Substitutions in a helical minibinder against a bacterial methyltransferase

The target was an S-adenosyl-L-methionine methyltransferase from Pseudomonadota.

Target sequence: MSRLDSFIRRVSAQRDCLNAAAELIRDVPGPVLEFGLGNGRTYDHLRMLFPERLIYVFERQVAAHPDCVPPDECLLLGDLRETLDTAGEVIGAPAALAHIDIGSGDPAANAELAAFLAPRLRRLMAPGGVVVSDQDLGVPEWEALRPPPSVRPGRYFMARV

The site consisted mostly of loops, rich in proline, glycine and alanine. It ran from the acidic E73, across L54, Y56 and the V90–P94 segment, to the loops carrying P29 and P127. The binder, 69 residues long, met this surface with its first helix.

Starting binder sequence: MSEEEKLKKLYKEVWRLVTIALYKIQFKLHLIAKKSGEEQAEAIKELAKEVKEILSELIKKILEKIEKV

Structure prediction before any mutation:
Amino acid sequence: MSRLDSFIRRVSAQRDCLNAAAELIRDVPGPVLEFGLGNGRTYDHLRMLFPERLIYVFERQVAAHPDCVPPDECLLLGDLRETLDTAGEVIGAPAALAHIDIGSGDPAANAELAAFLAPRLRRLMAPGGVVVSDQDLGVPEWEALRPPPSVRPGRYFMARV
Amino acid sequence: MSEEEKLKKLYKEVWRLVTIALYKIQFKLHLIAKKSGEEQAEAIKELAKEVKEILSELIKKILEKIEKV
């Protein structure tokens, strides 16, 4: 498998999981949370899926093209360990969807960040909302959902809050 | 900042505040719809008070934004 094939598979999985999540939350009110902006591809896709929802983005440093950067009011800029403390006030309502894209090449660091994020995300989410994550957040109260058939098992995690 | 830029910023900020208030009300209605019987009836009785609180805070926040223009 080429590096290009791996990239296409990864971005296709993200898109397909987000498309499925959009259907699952159609009757759940609330904003969308995007953890990780990168170059802004999935944020741009979320804007297309949810033109009338607020989308809040958590990111340490903005590197995306200016067209794919949220308004200041919807950007929680900084270290996640700091921005999560005030996230509830900024977001203002329970979230219908959270997309977690925080993985690095360091599995131990990924696990530590996921363990930090999970209990805090729990408090931000609306009952009946959906979480799409590149990390296993390990929240036993959430119902594990099967990702779309196009997504390889164990690559992405979907859960109902 | 130009007057046009100030107005665009105010528009976006007010839109965000109104949207958040809408989400709060929608969420309360969503939870009420999942109840039944006396539980639902009691939740409906409390709804007017909760909506008044949400809208009062919205009005306060909007006026604060307008004053800062």

At one end of the interface, binder K9 formed a salt bridge with target E73. In the middle, binder W15, R16, T19 and Y23 gathered around target L54, and at the far end binder Q26, F27 and H30 lay against target P29. All structures and binding effects described here are computed estimates and would need confirming by experiment.

1. The first mutant was I20→F, at a binder position where isoleucine rested against target G92. Predicted binding was weaker than for the starting design. The mutant could not be placed reliably on the target, so its contacts were unknown. Glycine lets a neighboring side chain come right up to the backbone, and there may have been too little room there for a phenyl ring.

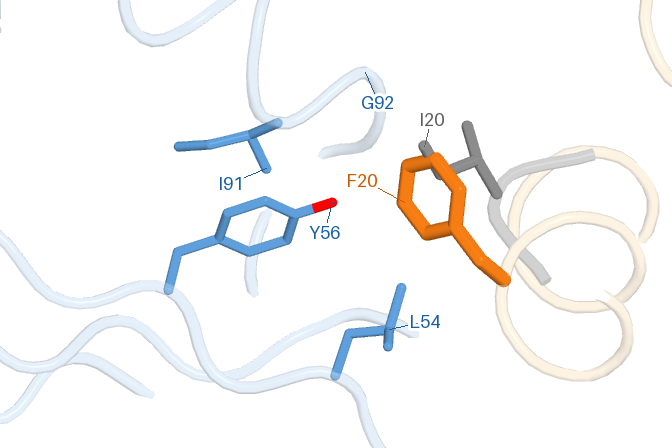
I20→F near target L54, Y56, I91 and G92, with the old side chain in gray, the new one in orange and target residues in blue. Throughout, dashed lines are the polar contacts of just the one model drawn; a bond that most other predictions lack is treated as absent in the text.

2. R16→E reversed the charge of an arginine that lay against target L54 and E73 and hydrogen-bonded to Y56 and the backbone of V90. This binder was predicted to be a far weaker hit than the starting design. No dependable bound arrangement emerged. Glutamate is shorter, cannot donate hydrogen bonds as arginine does, and would bring a negative charge close to E73, all of which probably counted against it.

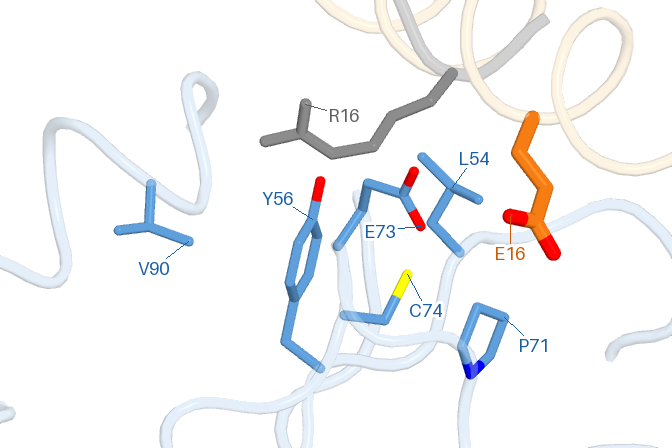
R16→E with target L54, Y56, E73 and V90.

3. I20→Y replaced the isoleucine over target G92 with a ring bearing a hydroxyl. The modeling suggested looser binding than for the starting design. The binder's position was again uncertain, and the hydroxyl apparently did not compensate for the ring's bulk.

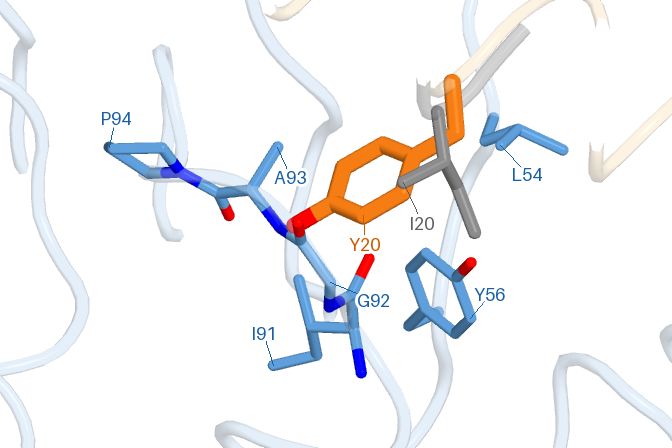
I20→Y, laid onto the earlier design's pose, near target L54, Y56 and G92.

4. I20→W put the largest side chain at the same contact with target G92. The substitution was expected to make the binder hold the target less well than the starting design did. As with the other aromatics, no trustworthy complex was obtained, consistent with a space too tight for a ring.

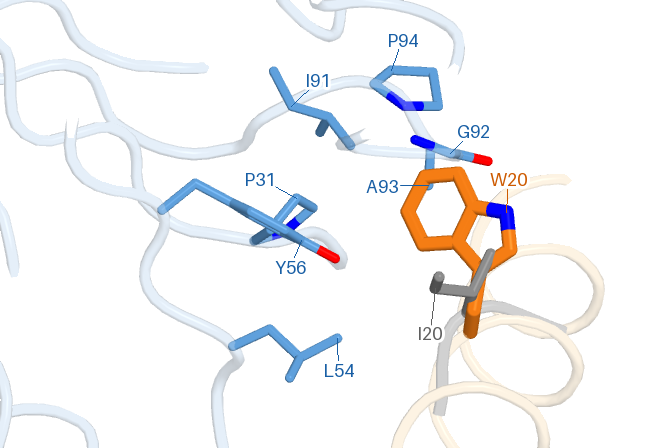
I20→W, laid onto the earlier design's pose, near target P31, L54, Y56 and G92.

5. H30→Y changed a histidine at the far end of the interface that touched only target P29. The predicted interaction was more favorable than that of the starting design, and this mutant became the best design so far. Tyrosine kept P29, added V28 and hydrogen-bonded to the backbone of P127. Aromatic rings sit well against proline, and this longer side chain probably also brought its hydroxyl within reach of the neighboring loop.

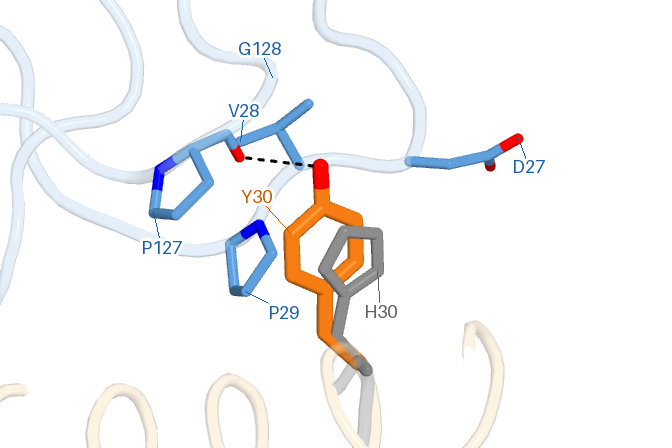
H30→Y with target V28, P29 and P127.

6. R16→S, made with Y30 in place, shortened the arginine that spanned target L54, E73, Y56 and V90. In a word, the prediction against the best design so far was worse. Serine only grazed L54 and E73 and made neither hydrogen bond, while binder E13 also lost touch with E73. Since serine is neutral, charge repulsion was unlikely to be the whole story at this position, and arginine's reach and hydrogen bonding seemed to matter.

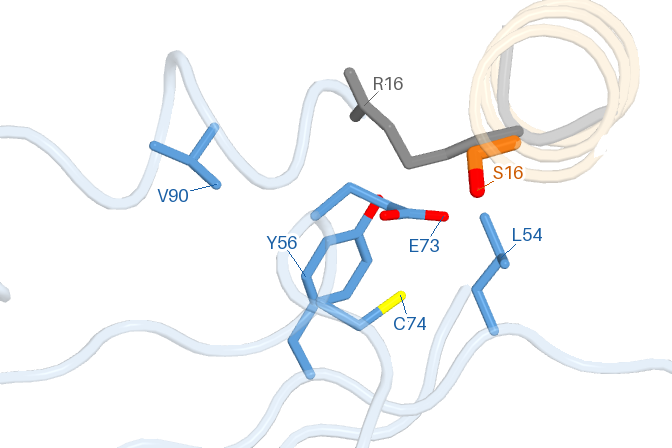
R16→S with target L54, Y56, E73 and V90.

7. Y30→L exchanged the tyrosine that touched target V28 and P29 and bonded to the P127 backbone for an aliphatic residue. Predicted binding strength fell below that of the best design so far. Leucine retained only P29, presumably because it was too short to reach further and had no polar group to offer P127.

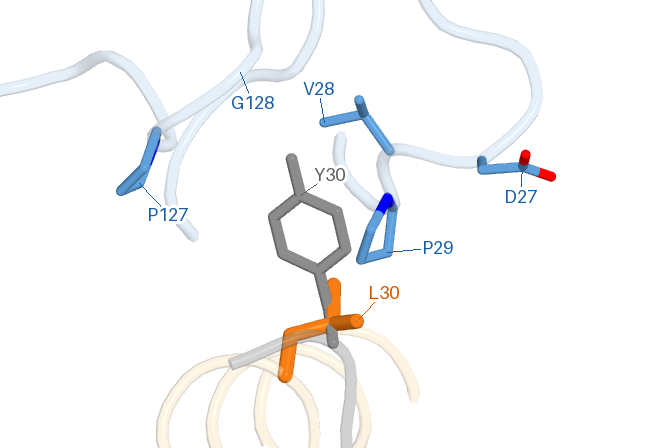
Y30→L with target V28, P29 and P127.

8. I20→L moved a branch point in the side chain facing target G92 without changing its size. The mutant was predicted to be a much weaker hit than the best design so far. Leucine contacted L54 instead of G92. Binder R16 lost its hydrogen bond to target Y56, and binder E13 no longer rested on E73. Bulk alone therefore could not explain position 20. Isoleucine's particular shape probably let it fit beside G92 without disturbing the arginine one helical turn away.

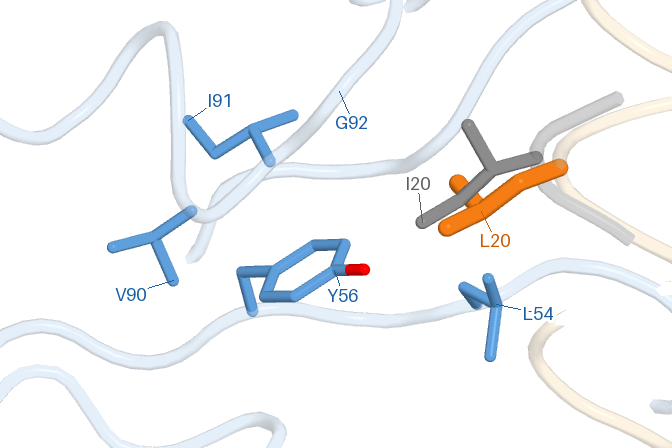
I20→L with target L54, Y56, V90 and G92.

9. I20→F was tried again at the G92 contact, this time in the binder carrying Y30. The calculation pointed to much looser binding than for the best design so far. Once more the binder found no well-defined position, so the added grip at position 30 apparently could not offset a poor fit here.

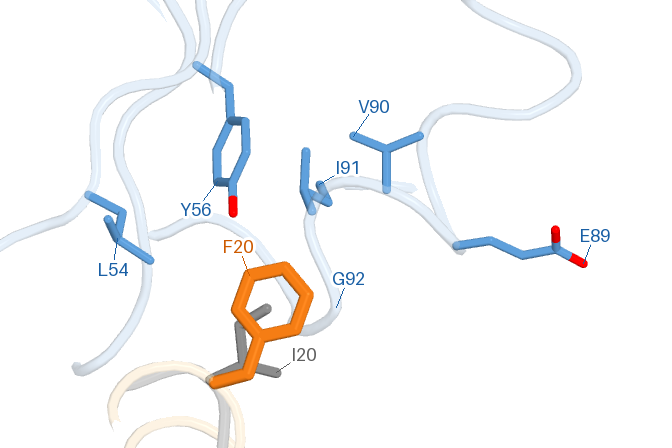
I20→F near target L54, Y56, V90 and G92.

10. Y30→W enlarged the ring that lay against target V28 and P29 and hydrogen-bonded to P127. The binder was expected to bind less well than the best design so far. Tryptophan touched P29, P127 and G128 but gave up V28 and the hydrogen bond, and binder F27 lost its contact with P29. Extra aromatic surface seemed a poor trade for tyrosine's fit and well-placed hydroxyl.

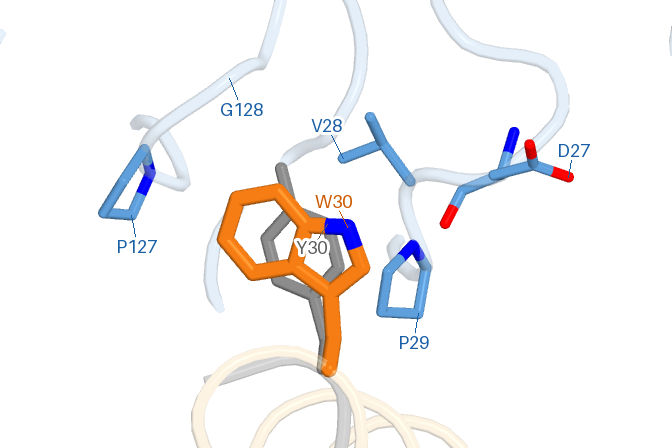
Y30→W with target V28, P29, P127 and G128.

11. K24→Q neutralized a lysine that leaned against target G92. The computed interface was more favorable than that of the best design so far, and Q24 was carried forward alongside Y30. Glutamine formed a hydrogen bond to the G92 backbone. An amide can pair with exposed main chain at less cost in desolvation than a charged amine, which may explain the gain.

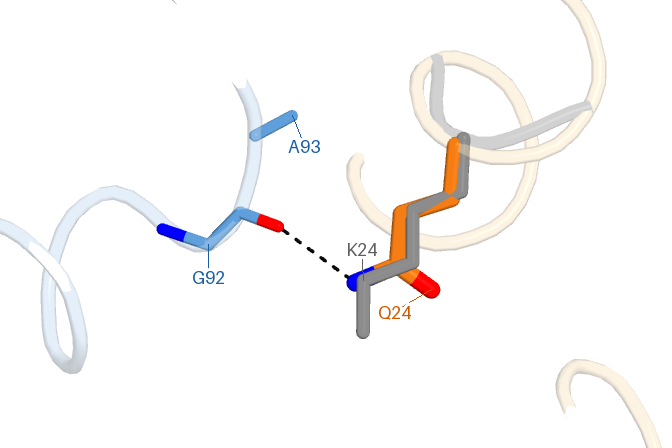
K24→Q with target G92 and A93.

12. E13→N removed a negative charge that sat against the equally negative target E73. The predicted effect relative to the best design so far was essentially neutral, and the substitution was not kept. Asparagine still touched E73, but binder R16 lost its hydrogen bond to the V90 backbone. Relief of the repulsion may have been offset by that loss, or the repulsion may have cost little to begin with.

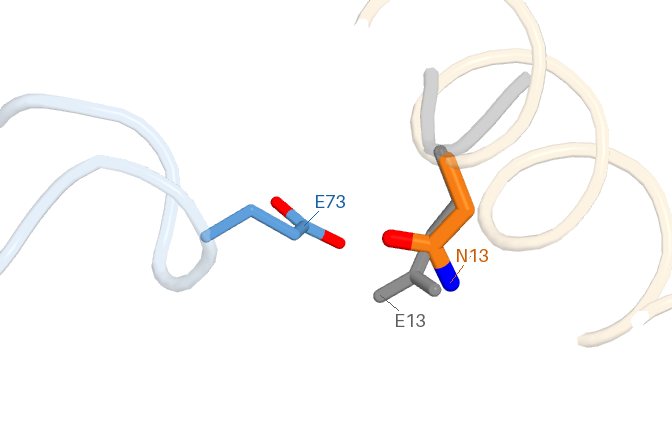
E13→N beside target E73.

13. Q26→F put an aromatic ring in place of a glutamine resting on target P29. Predicted binding was weaker than for the best design so far. Phenylalanine touched P29 too and gained no new partner, while binder E13 lost contact with distant E73. These small changes did not clearly account for the result.

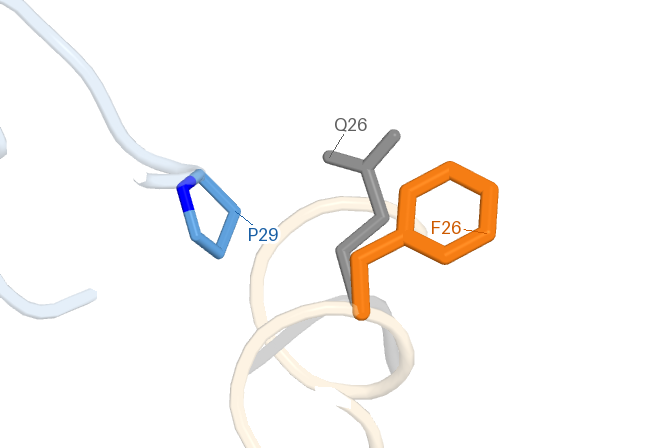
Q26→F beside target P29.

14. Y30→I placed a β-branched residue where tyrosine bridged target V28, P29 and the P127 backbone. This binder was modeled as a weaker hit than the best design so far. Like leucine, isoleucine reached only P29. Binder Y23 gained a contact with P29, but that apparently did not make up for losing V28 and the hydrogen bond.

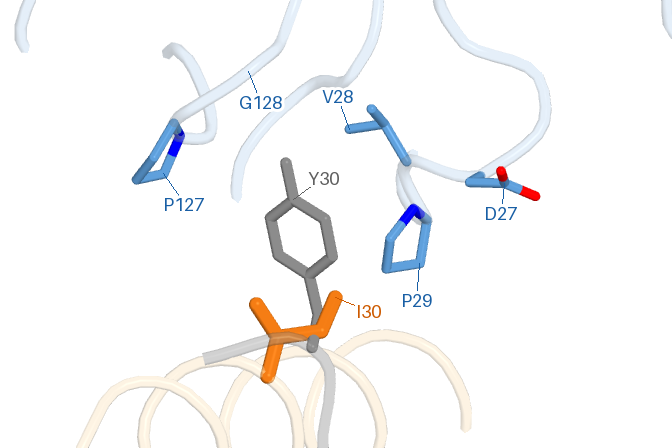
Y30→I with target V28, P29 and P127.

15. K12→R changed a lysine that had no consistent contact with the target. The modeled complex suggested tighter binding than for the best design so far, and R12 joined Q24 and Y30. Arginine formed a salt bridge with target E73, and binder E13 no longer sat against that residue. The charge was unchanged, so the benefit probably came from the longer reach of arginine and the way its guanidinium group pairs with a carboxylate.

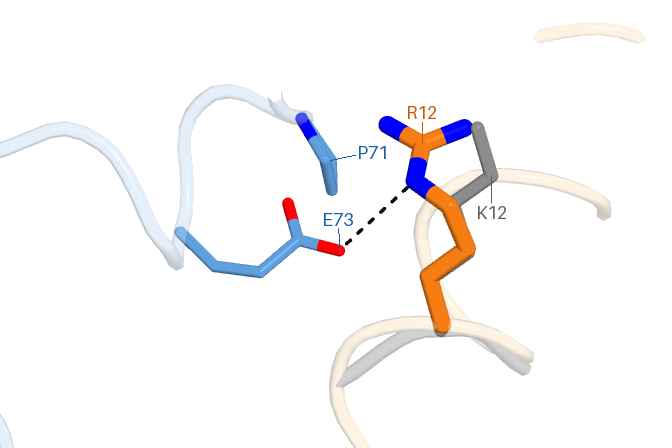
K12→R with target P71 and E73.

16. Y23→D replaced a tyrosine that lay across target G30, P31, L54 and A93 and hydrogen-bonded to the L54 backbone. The substitution was predicted to make the binder hold the target better than the best design so far, and it was kept. Yet aspartate touched only G30, and binder E13 moved back near the like charge of E73. The contacts did not explain this improvement.

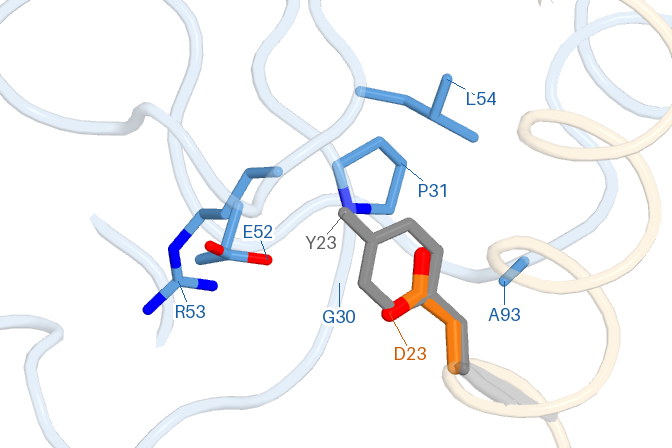
Y23→D with target G30, P31, L54 and A93.

The best design overall carried K12→R + Y23→D + K24→Q + H30→Y. It was predicted to bind far better than the starting design, and its interface was modeled with confidence.

Final binder sequence: MSEEEKLKKLYREVWRLVTIALDQIQFKLYLIAKKSGEEQAEAIKELAKEVKEILSELIKKILEKIEKV

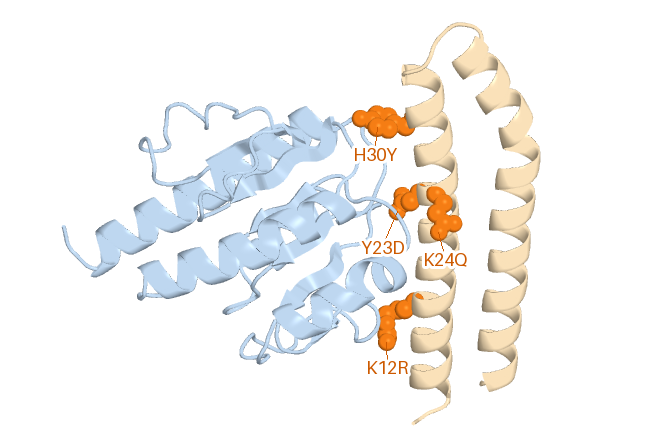
The final complex, with the target in pale blue, the binder in pale orange and the side chains that differ from the start as orange spheres.

For this target, the predictions favored a helix that combined close packing with hydrogen bonds to exposed backbone. At the acidic end they favored arginine at binder position 12, pairing with target E73 and touching P71, and at 16, lying across L54 and E73 and bonding to Y56 and the V90 backbone. In the middle they favored isoleucine at 20 against G92, glutamine at 24 to bond with that glycine's backbone, and aspartate over tyrosine at 23, for reasons that remained unclear. At the proline-rich end, tyrosine suited position 30 best, covering V28 and P29 while bonding to P127. Binder T19 on target L54 and binder F27 on target P94, A126 and P127 completed the surface, though neither was varied.

The predictions argued against a short or acidic residue at 16, an aromatic or even leucine at 20, phenylalanine in place of the glutamine at 26, and aliphatic residues or tryptophan at 30. Removing the charge at 13 brought no predicted benefit. On this surface, shape and well-placed polar groups appeared to count for more than added hydrophobic bulk.